# Tuning a minibinder against a bacterial superoxide dismutase

The target is a superoxide dismutase from a Bryobacteraceae bacterium, or possibly one domain of it. The site combines a largely hydrophobic helical stretch near its C-terminus with strands and loops bearing charged and polar side chains.

Target sequence: MRILSVLTPKSTANRSDFERLSLSEEKTLWQLYAGHKVREMYFQPEPIKVVLVWEEENISKVSELLATLPMVQEDLFSIELIHLGPWMPLQALFREEALQ

The starting binder, a helical protein of 83 residues: SLPEEVVARVTSVENLMVILKALYPRRDTVSPEVKALFQRLLRIAAEKIKSDEDYESSARYMNRNYGEKDGFDFDEVVEEVLQ

The two are predicted to dock like this:
């Protein structure tokens, strides 16, 4: 199952908190990437957001793995989880009118 | 052709399973030229699906959400196509 997580810095979070946790965050995130849990990592520069693309069995498991991140443990992010299903509209390219 | 380009370039196992579900029901009900195309594209898609490390979990997910209601079993179809 493909899951998107969007992490938005909370207004209560200070830049110094992110700087303090940066190395431990990156080490933990790398383990998730090398372990094939996180497939892609993106940074929205303005407004700042962290976007992670997950491969996991369900949203509950992604929440558990997110809780291993130091910055999540320090409650620095608001987190949105989006289930990404297949692109079902692809079927249109295989209708008879598209094949003829 | 566009269908050939799509099958060649799609890498997501779940999107390949969408293609499988679109082609498989029609594999024997189209003109001979389109039948040959469908059978070739089905095999290419099934090979790409089977080789994916997420195959078993994706088949379980796709069966539950996009297959069982329609009597379509993604992993059984892949195995049949690859015979």
């Amino acid at each position: 199952m493909r899951i998107l997580s969007v992490l938005t810095p909370k207004s209560t979070a200070n830049r110094s908190d992110f700087e303090r946790l940066s190395l431990s965050e990156e080490k933990t995130l790398w383990q998730l990437y090398a372990g094939h849990k996180v497939r892609e990592m993106y940074f929205q520069p303005e407004p700042i957001k962290v976007v992670l693309v997950w491969e996991e069995e369900n949203i509950s498991k992604v929440s558990e793995l997110l809780a291993t991140l130091p910055m999540v443990q320090e409650d620095l992010f608001s987190i949105e989880l989006i289930h990404l299903g297949p692109w079902m509209p692809l079927q249109a390219l295989f209708r008879e009118e598209a094949l003829q | 052709s566009l269908p050939e380009e799509v099958v060649a370039r799609v890498t997501s196992v779940e999107n390949l399973m969408v293609i499988l579900k679109a082609l498989y029901p029609r594999r024997d009900t189209v003109s001979p030229e389109v039948k040959a195309l469908f059978q070739r594209l089905l095999r290419i898609a099934a090979e790409k699906i089977k080789s994916d490390e997420d195959y078993e979990s994706s088949a379980r997910y796709m069966n539950r959400n996009y297959g069982e209601k329609d009597g379509f079993d993604f992993d059984e179809v892949v195995e049949e196509v690859l015979q």

Each variant is built on the best design so far, called the reference, and compared with it. Every structure, gain and loss described here is a computational estimate, not a measurement.

## N15A, L23D and F38D

Together, N15A, L23D and F38D are far inferior by the score, and no reliable binding pose emerges. Alanine cannot make binder N15's hydrogen bond to the backbone of target W87. The aspartates put charge where hydrophobic side chains meet target F94 and L99. Any of these changes could be responsible.

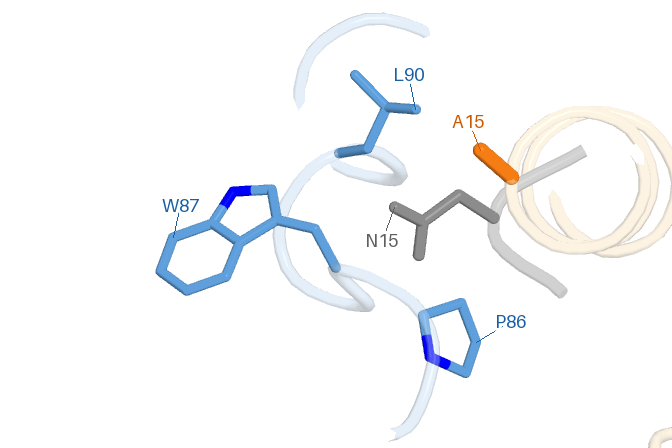
N15A near target P86, W87 and L90, with the old side chain gray, the new one orange and target residues blue. Each close-up shows one of several predicted models, with close polar atoms joined by dashes; a bond that most other predictions lack is treated as absent in the text.

## E14P and I19N

The pair E14P and I19N is expected to hurt badly, leaving the binder's placement uncertain. Proline removes a negative charge near target E55, but may distort helix 2. Asparagine probably suits target L90 and F94 less well than the nonpolar isoleucine it replaces.

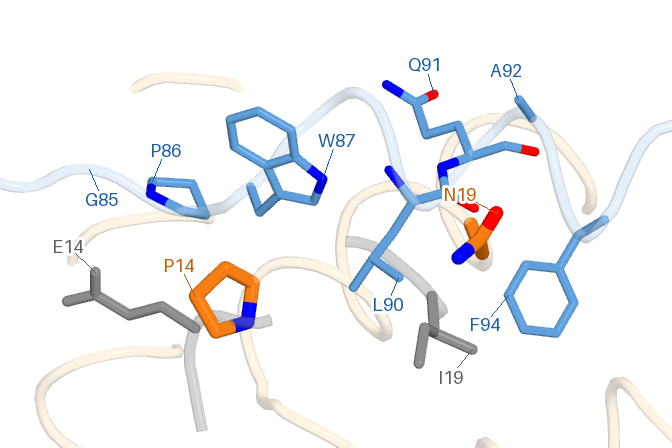
E14P and I19N, overlaid on the reference pose near target P86, L90 and F94.

## I19F, L23I and Y61V

By the score, combining I19F, L23I and Y61V is far inferior, with no dependable complex. The helix 2 mutations stay hydrophobic but reshape the surface facing target F94. In helix 4, valine cannot reproduce tyrosine's hydrogen bond to target H83 and has less reach toward target M1.

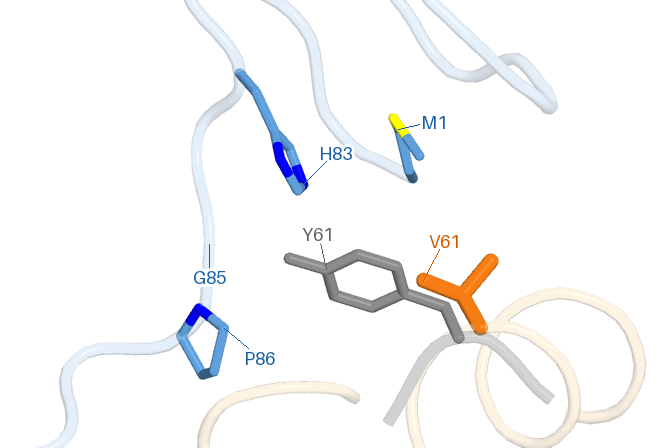
Y61V beside target M1, H83 and P86.

## V6L, L23R and R60I

The variant with V6L, L23R and R60I is also much inferior by the score and lacks a convincing pose. Binder V6 and L23 both rest against target F94, where extra bulk or charge may fit poorly. Isoleucine also gives up binder R60's salt bridge to target E57.

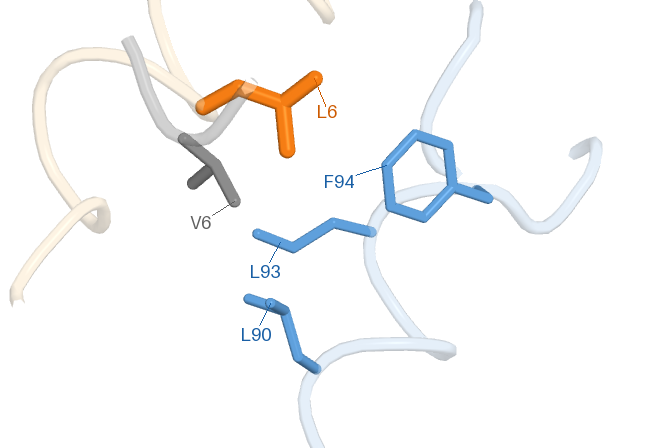
V6L beside target L90, L93 and F94.

## I19A, R26Y and Y66R

Introducing I19A, R26Y and Y66R is expected to hurt severely. In the reference, binder I19 touches target L90 and F94, binder R26 hydrogen-bonds to the F94 backbone, and binder Y66 lies against target P86 and M88. With all of these altered and the new pose unresolved, the cause cannot be singled out.

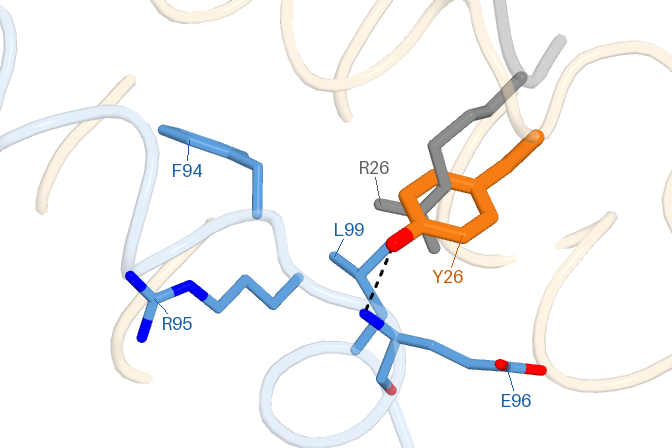
R26Y near target F94, R95 and L99.

## P3Q and D54Y

With P3Q and D54Y, the binder is superior by the score, and this variant becomes the reference. In helix 1, glutamine keeps proline's contacts with target F94 and L99 while adding hydrogen bonds to the backbone of target L93 and A98.

Binder D54, in a loop, forms a salt bridge with target R39 but sits near the like-charged target E55. Tyrosine lies against both, touches target H36 and hydrogen-bonds to its backbone. A neutral ring plausibly suits this patch of mixed charge, though the gain belongs to the two mutations jointly.

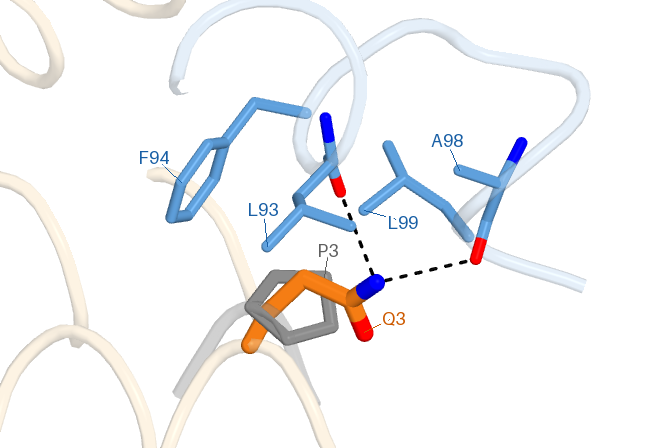
P3Q among target L93, F94, A98 and L99.

## Y54I and Y66A

Replacing two tyrosines through Y54I and Y66A is expected to hurt greatly, and the complex is no longer well defined. Isoleucine offers the patch around target H36 neither ring nor hydroxyl, while alanine removes most of the side chain covering target P86 and M88.

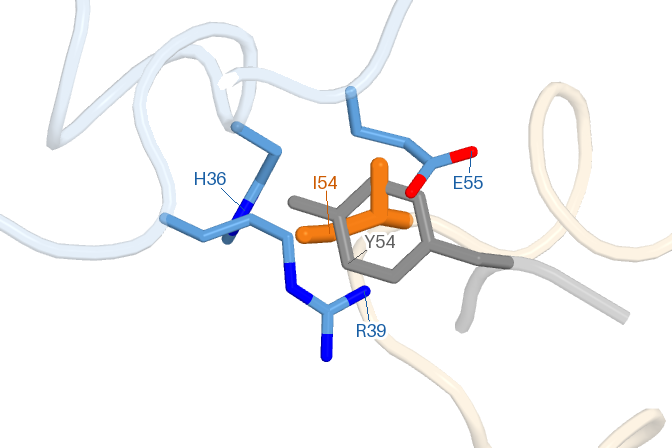
Y54I, overlaid on the reference pose beside target H36, R39 and E55.

## V7L

On its own, V7L is inferior by the score. Leucine in helix 1 touches target F94, as valine does. Elsewhere, binder S57 gains contact with target E55 and binder F38 loses target L99, suggesting that the larger side chain shifts the fit.

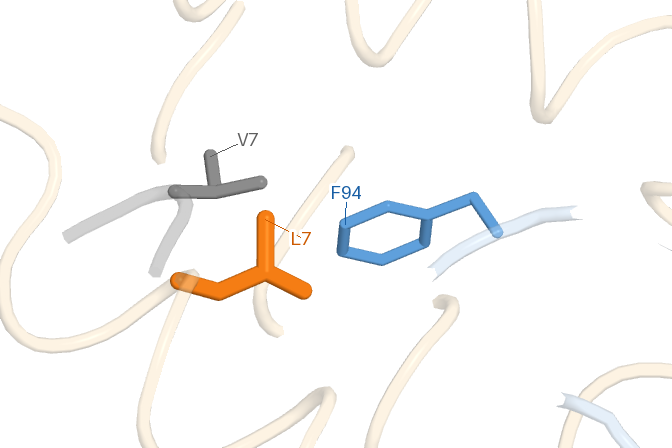
V7L next to target F94.

## Q3L

The single mutation Q3L is expected to hurt substantially, and it yields no trustworthy pose. Leucine lacks the amide that can hydrogen-bond to the backbone of target L93 and A98. That is probably only part of the explanation, since the starting design docks with proline here and without those bonds.

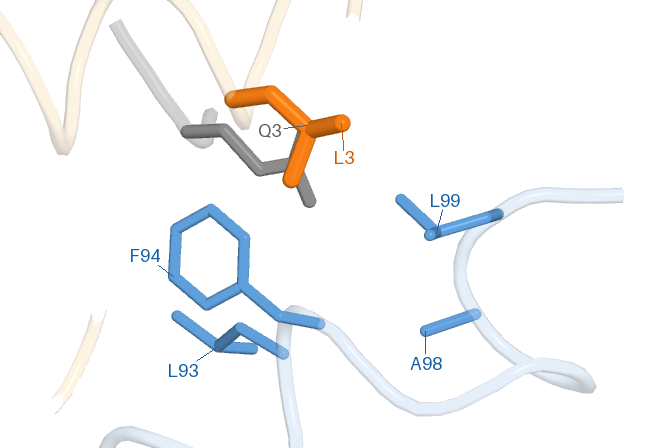
Q3L near target L93, F94, A98 and L99.

## L41F, E53Q and Y61H

The combination of L41F, E53Q and Y61H comes out inferior by the score. Phenylalanine in helix 3 turns a glancing contact with target F94 into a fuller one. However, glutamine loses binder E53's hydrogen bond to target H36. Histidine keeps the contact with target M1 and the hydrogen bond to target H83, but no longer nestles against the latter. These losses may outweigh the gain.

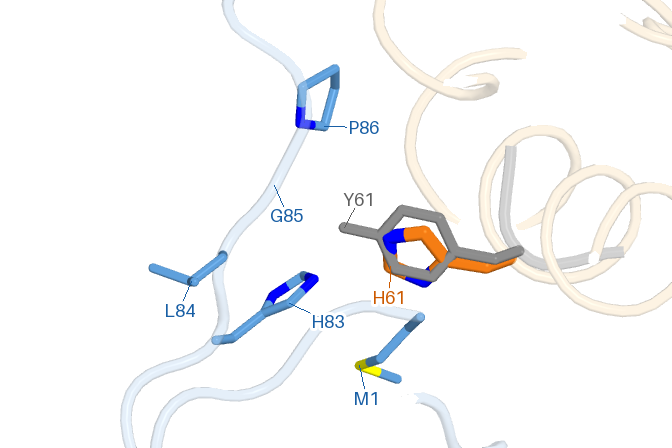
Y61H beside target M1, H83 and P86.

## Y54D

Restoring the original aspartate with Y54D is expected to hurt. Tyrosine's contacts with target H36, R39 and E55 disappear, and aspartate finds no lasting partner. Because this mutation stands alone, it shows that tyrosine contributes in its own right.

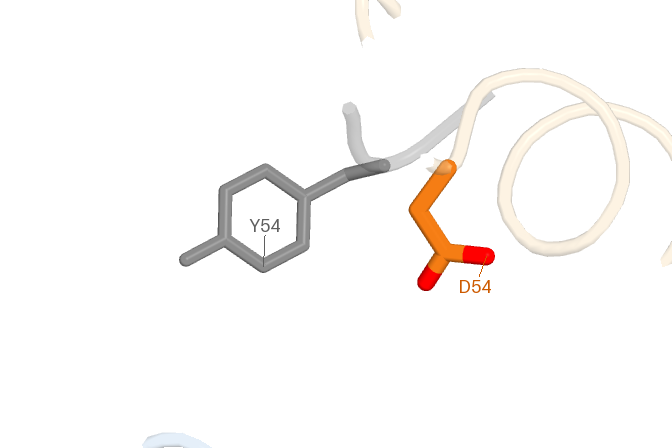
Y54D, with the reference binder overlaid on the new pose and no target residue close enough to draw.

## Y54P and Y66F

Pairing Y54P with Y66F proves far inferior by the score. Proline retains only a contact with target H36, and phenylalanine loses steady contact with target P86 and M88. New interactions, including a salt bridge from binder D52 to target R39, suggest a rearranged interface that does not compensate.

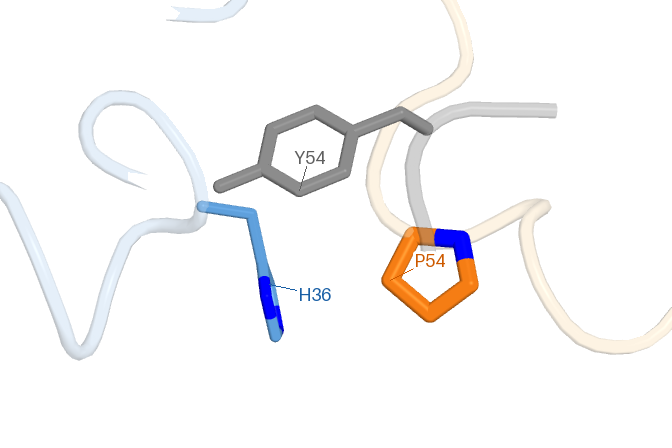
Y54P near target H36, with the reference binder overlaid on the new pose.

## V6E and R26D

The acidic mutations V6E and R26D are expected to hurt considerably, and no clear docking arrangement remains. Glutamate brings charge to valine's hydrophobic contact with target L93 and F94. Aspartate is shorter than arginine and cannot donate its hydrogen bond to the target F94 backbone.

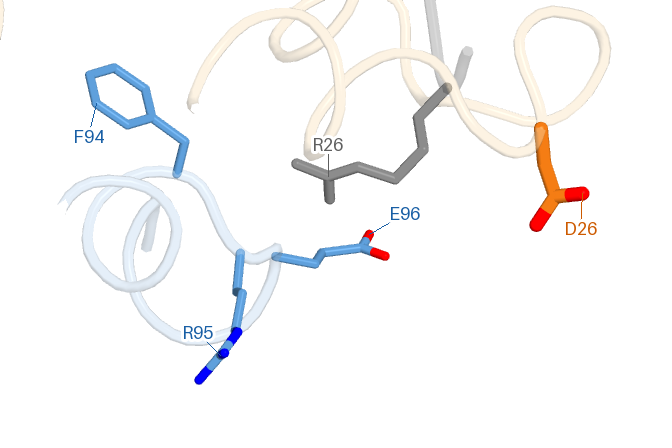
R26D, overlaid on the reference pose near target F94, R95 and E96.

## S12D

S12D is expected to help, and it joins P3Q and D54Y in the reference. Serine in this binder loop only grazes target R2, whereas aspartate forms a salt bridge with it. The charge pairing is the likeliest reason, although binder S57 also gains contact with target E55.

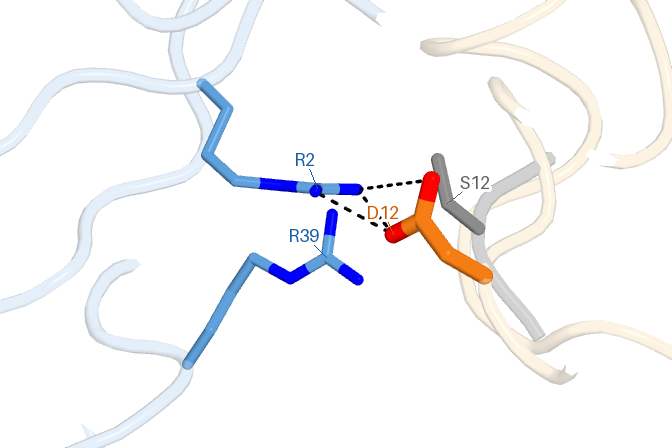
S12D near target R2 and R39.

## E14D, L23Q and E53R

Adding E14D, L23Q and E53R gives a variant superior by the score, and all three carry forward. Aspartate keeps glutamate's contact with target P86 and adds a salt bridge to target R2. Binder Q23 still leans on target F94, and binder R53 preserves the hydrogen bond to target H36.

Nearby, binder A22 and V34 gain contacts with target F94 and L99 respectively, while binder V6 and I19 lose target L93 and L90. The salt bridge is an appealing explanation, but its effect is not isolated.

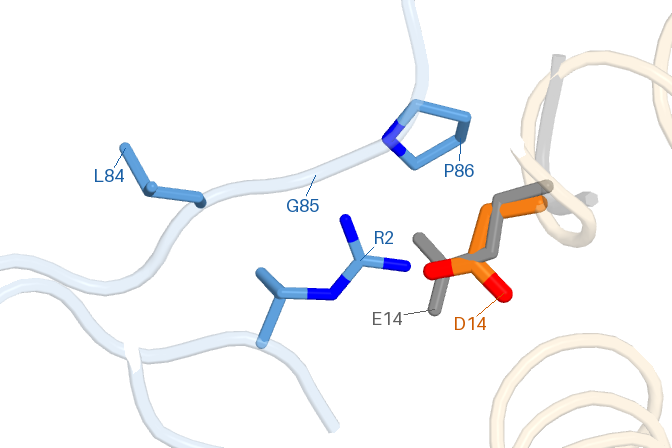
E14D near target R2, G85 and P86.

## S31P, I44R and E56G

Taken together, S31P, I44R and E56G are far inferior by the score, with no credible pose. None of the replaced residues consistently touches the target, so contacts do not explain this. Proline in a loop, charge in helix 3 or flexible glycine in helix 4 might disturb the binder's own fold.

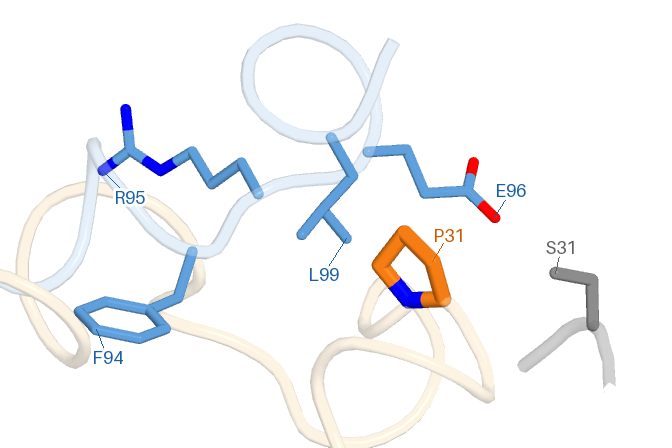
S31P, overlaid on the reference pose near target F94, R95 and L99.

## Y54E and Y66F

The mutations Y54E and Y66F are expected to hurt sharply. Phenylalanine keeps the contacts with target P86 and M88 here, but glutamate loses target H36 and R39 and places negative charge beside target E55. Binder D14's salt bridge to target R2 and binder S57's hydrogen bond to target E55 also vanish. Repulsion may drive this, though the missing hydroxyl at binder position 66 could contribute.

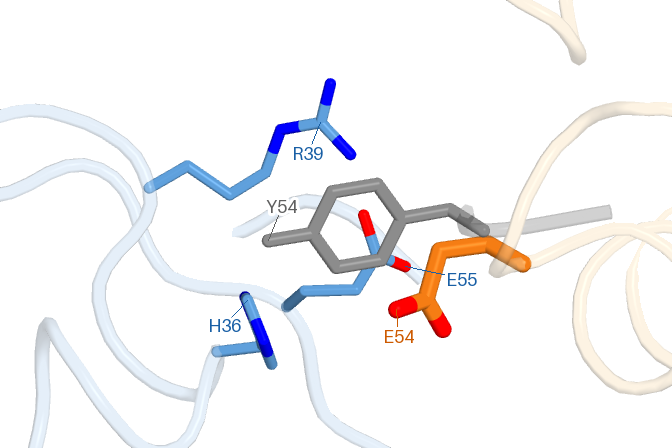
Y54E beside target H36, R39 and E55.

## The resulting design

The best design carries P3Q, S12D, E14D, L23Q, E53R and D54Y, and is far superior to the start by the score.

Final sequence: SLQEEVVARVTDVDNLMVILKAQYPRRDTVSPEVKALFQRLLRIAAEKIKSDRYYESSARYMNRNYGEKDGFDFDEVVEEVLQ

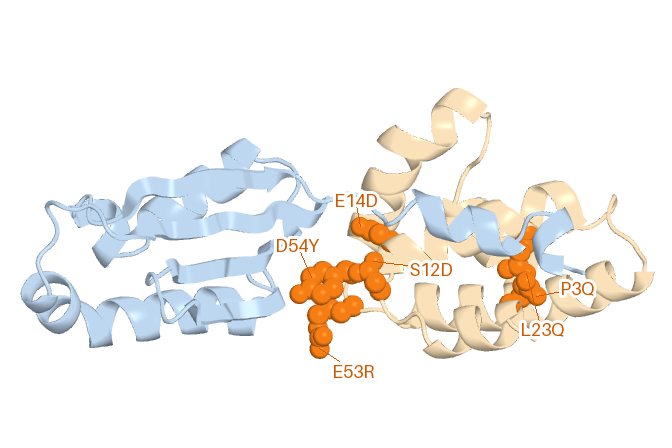
The final complex, with the target pale blue, the binder pale orange and side chains that differ from the start as orange spheres.

## What this target wants from a binder

The predictions favor a mostly nonpolar cradle around target F94, formed by binder V6, V7, I19 and A22, with binder V34 and F38 covering target L99. Glutamine is tolerated at binder position 23, and binder Q3 and R26 supply hydrogen bonds to the neighboring target backbone. Around target P86 to M88, the favored designs keep the binder's hydrophobic V18 and M62, aromatic Y66 and hydrogen-bonding N15.

On the polar side, the predictions favor aspartates at binder positions 12 and 14 facing target R2, and tyrosine at binder position 54 across target H36, R39 and E55. Binder R53, S57, R60 and Y61 provide polar partners for target H36, E55, E57 and H83 respectively.

Single mutations argue against leucine at binder positions 3 and 7 and aspartate at 54. With less certainty, combined mutations argue against acidic residues facing target F94 and L99, replacing binder Y61 or Y66, and putting proline or glycine into the binder's helices.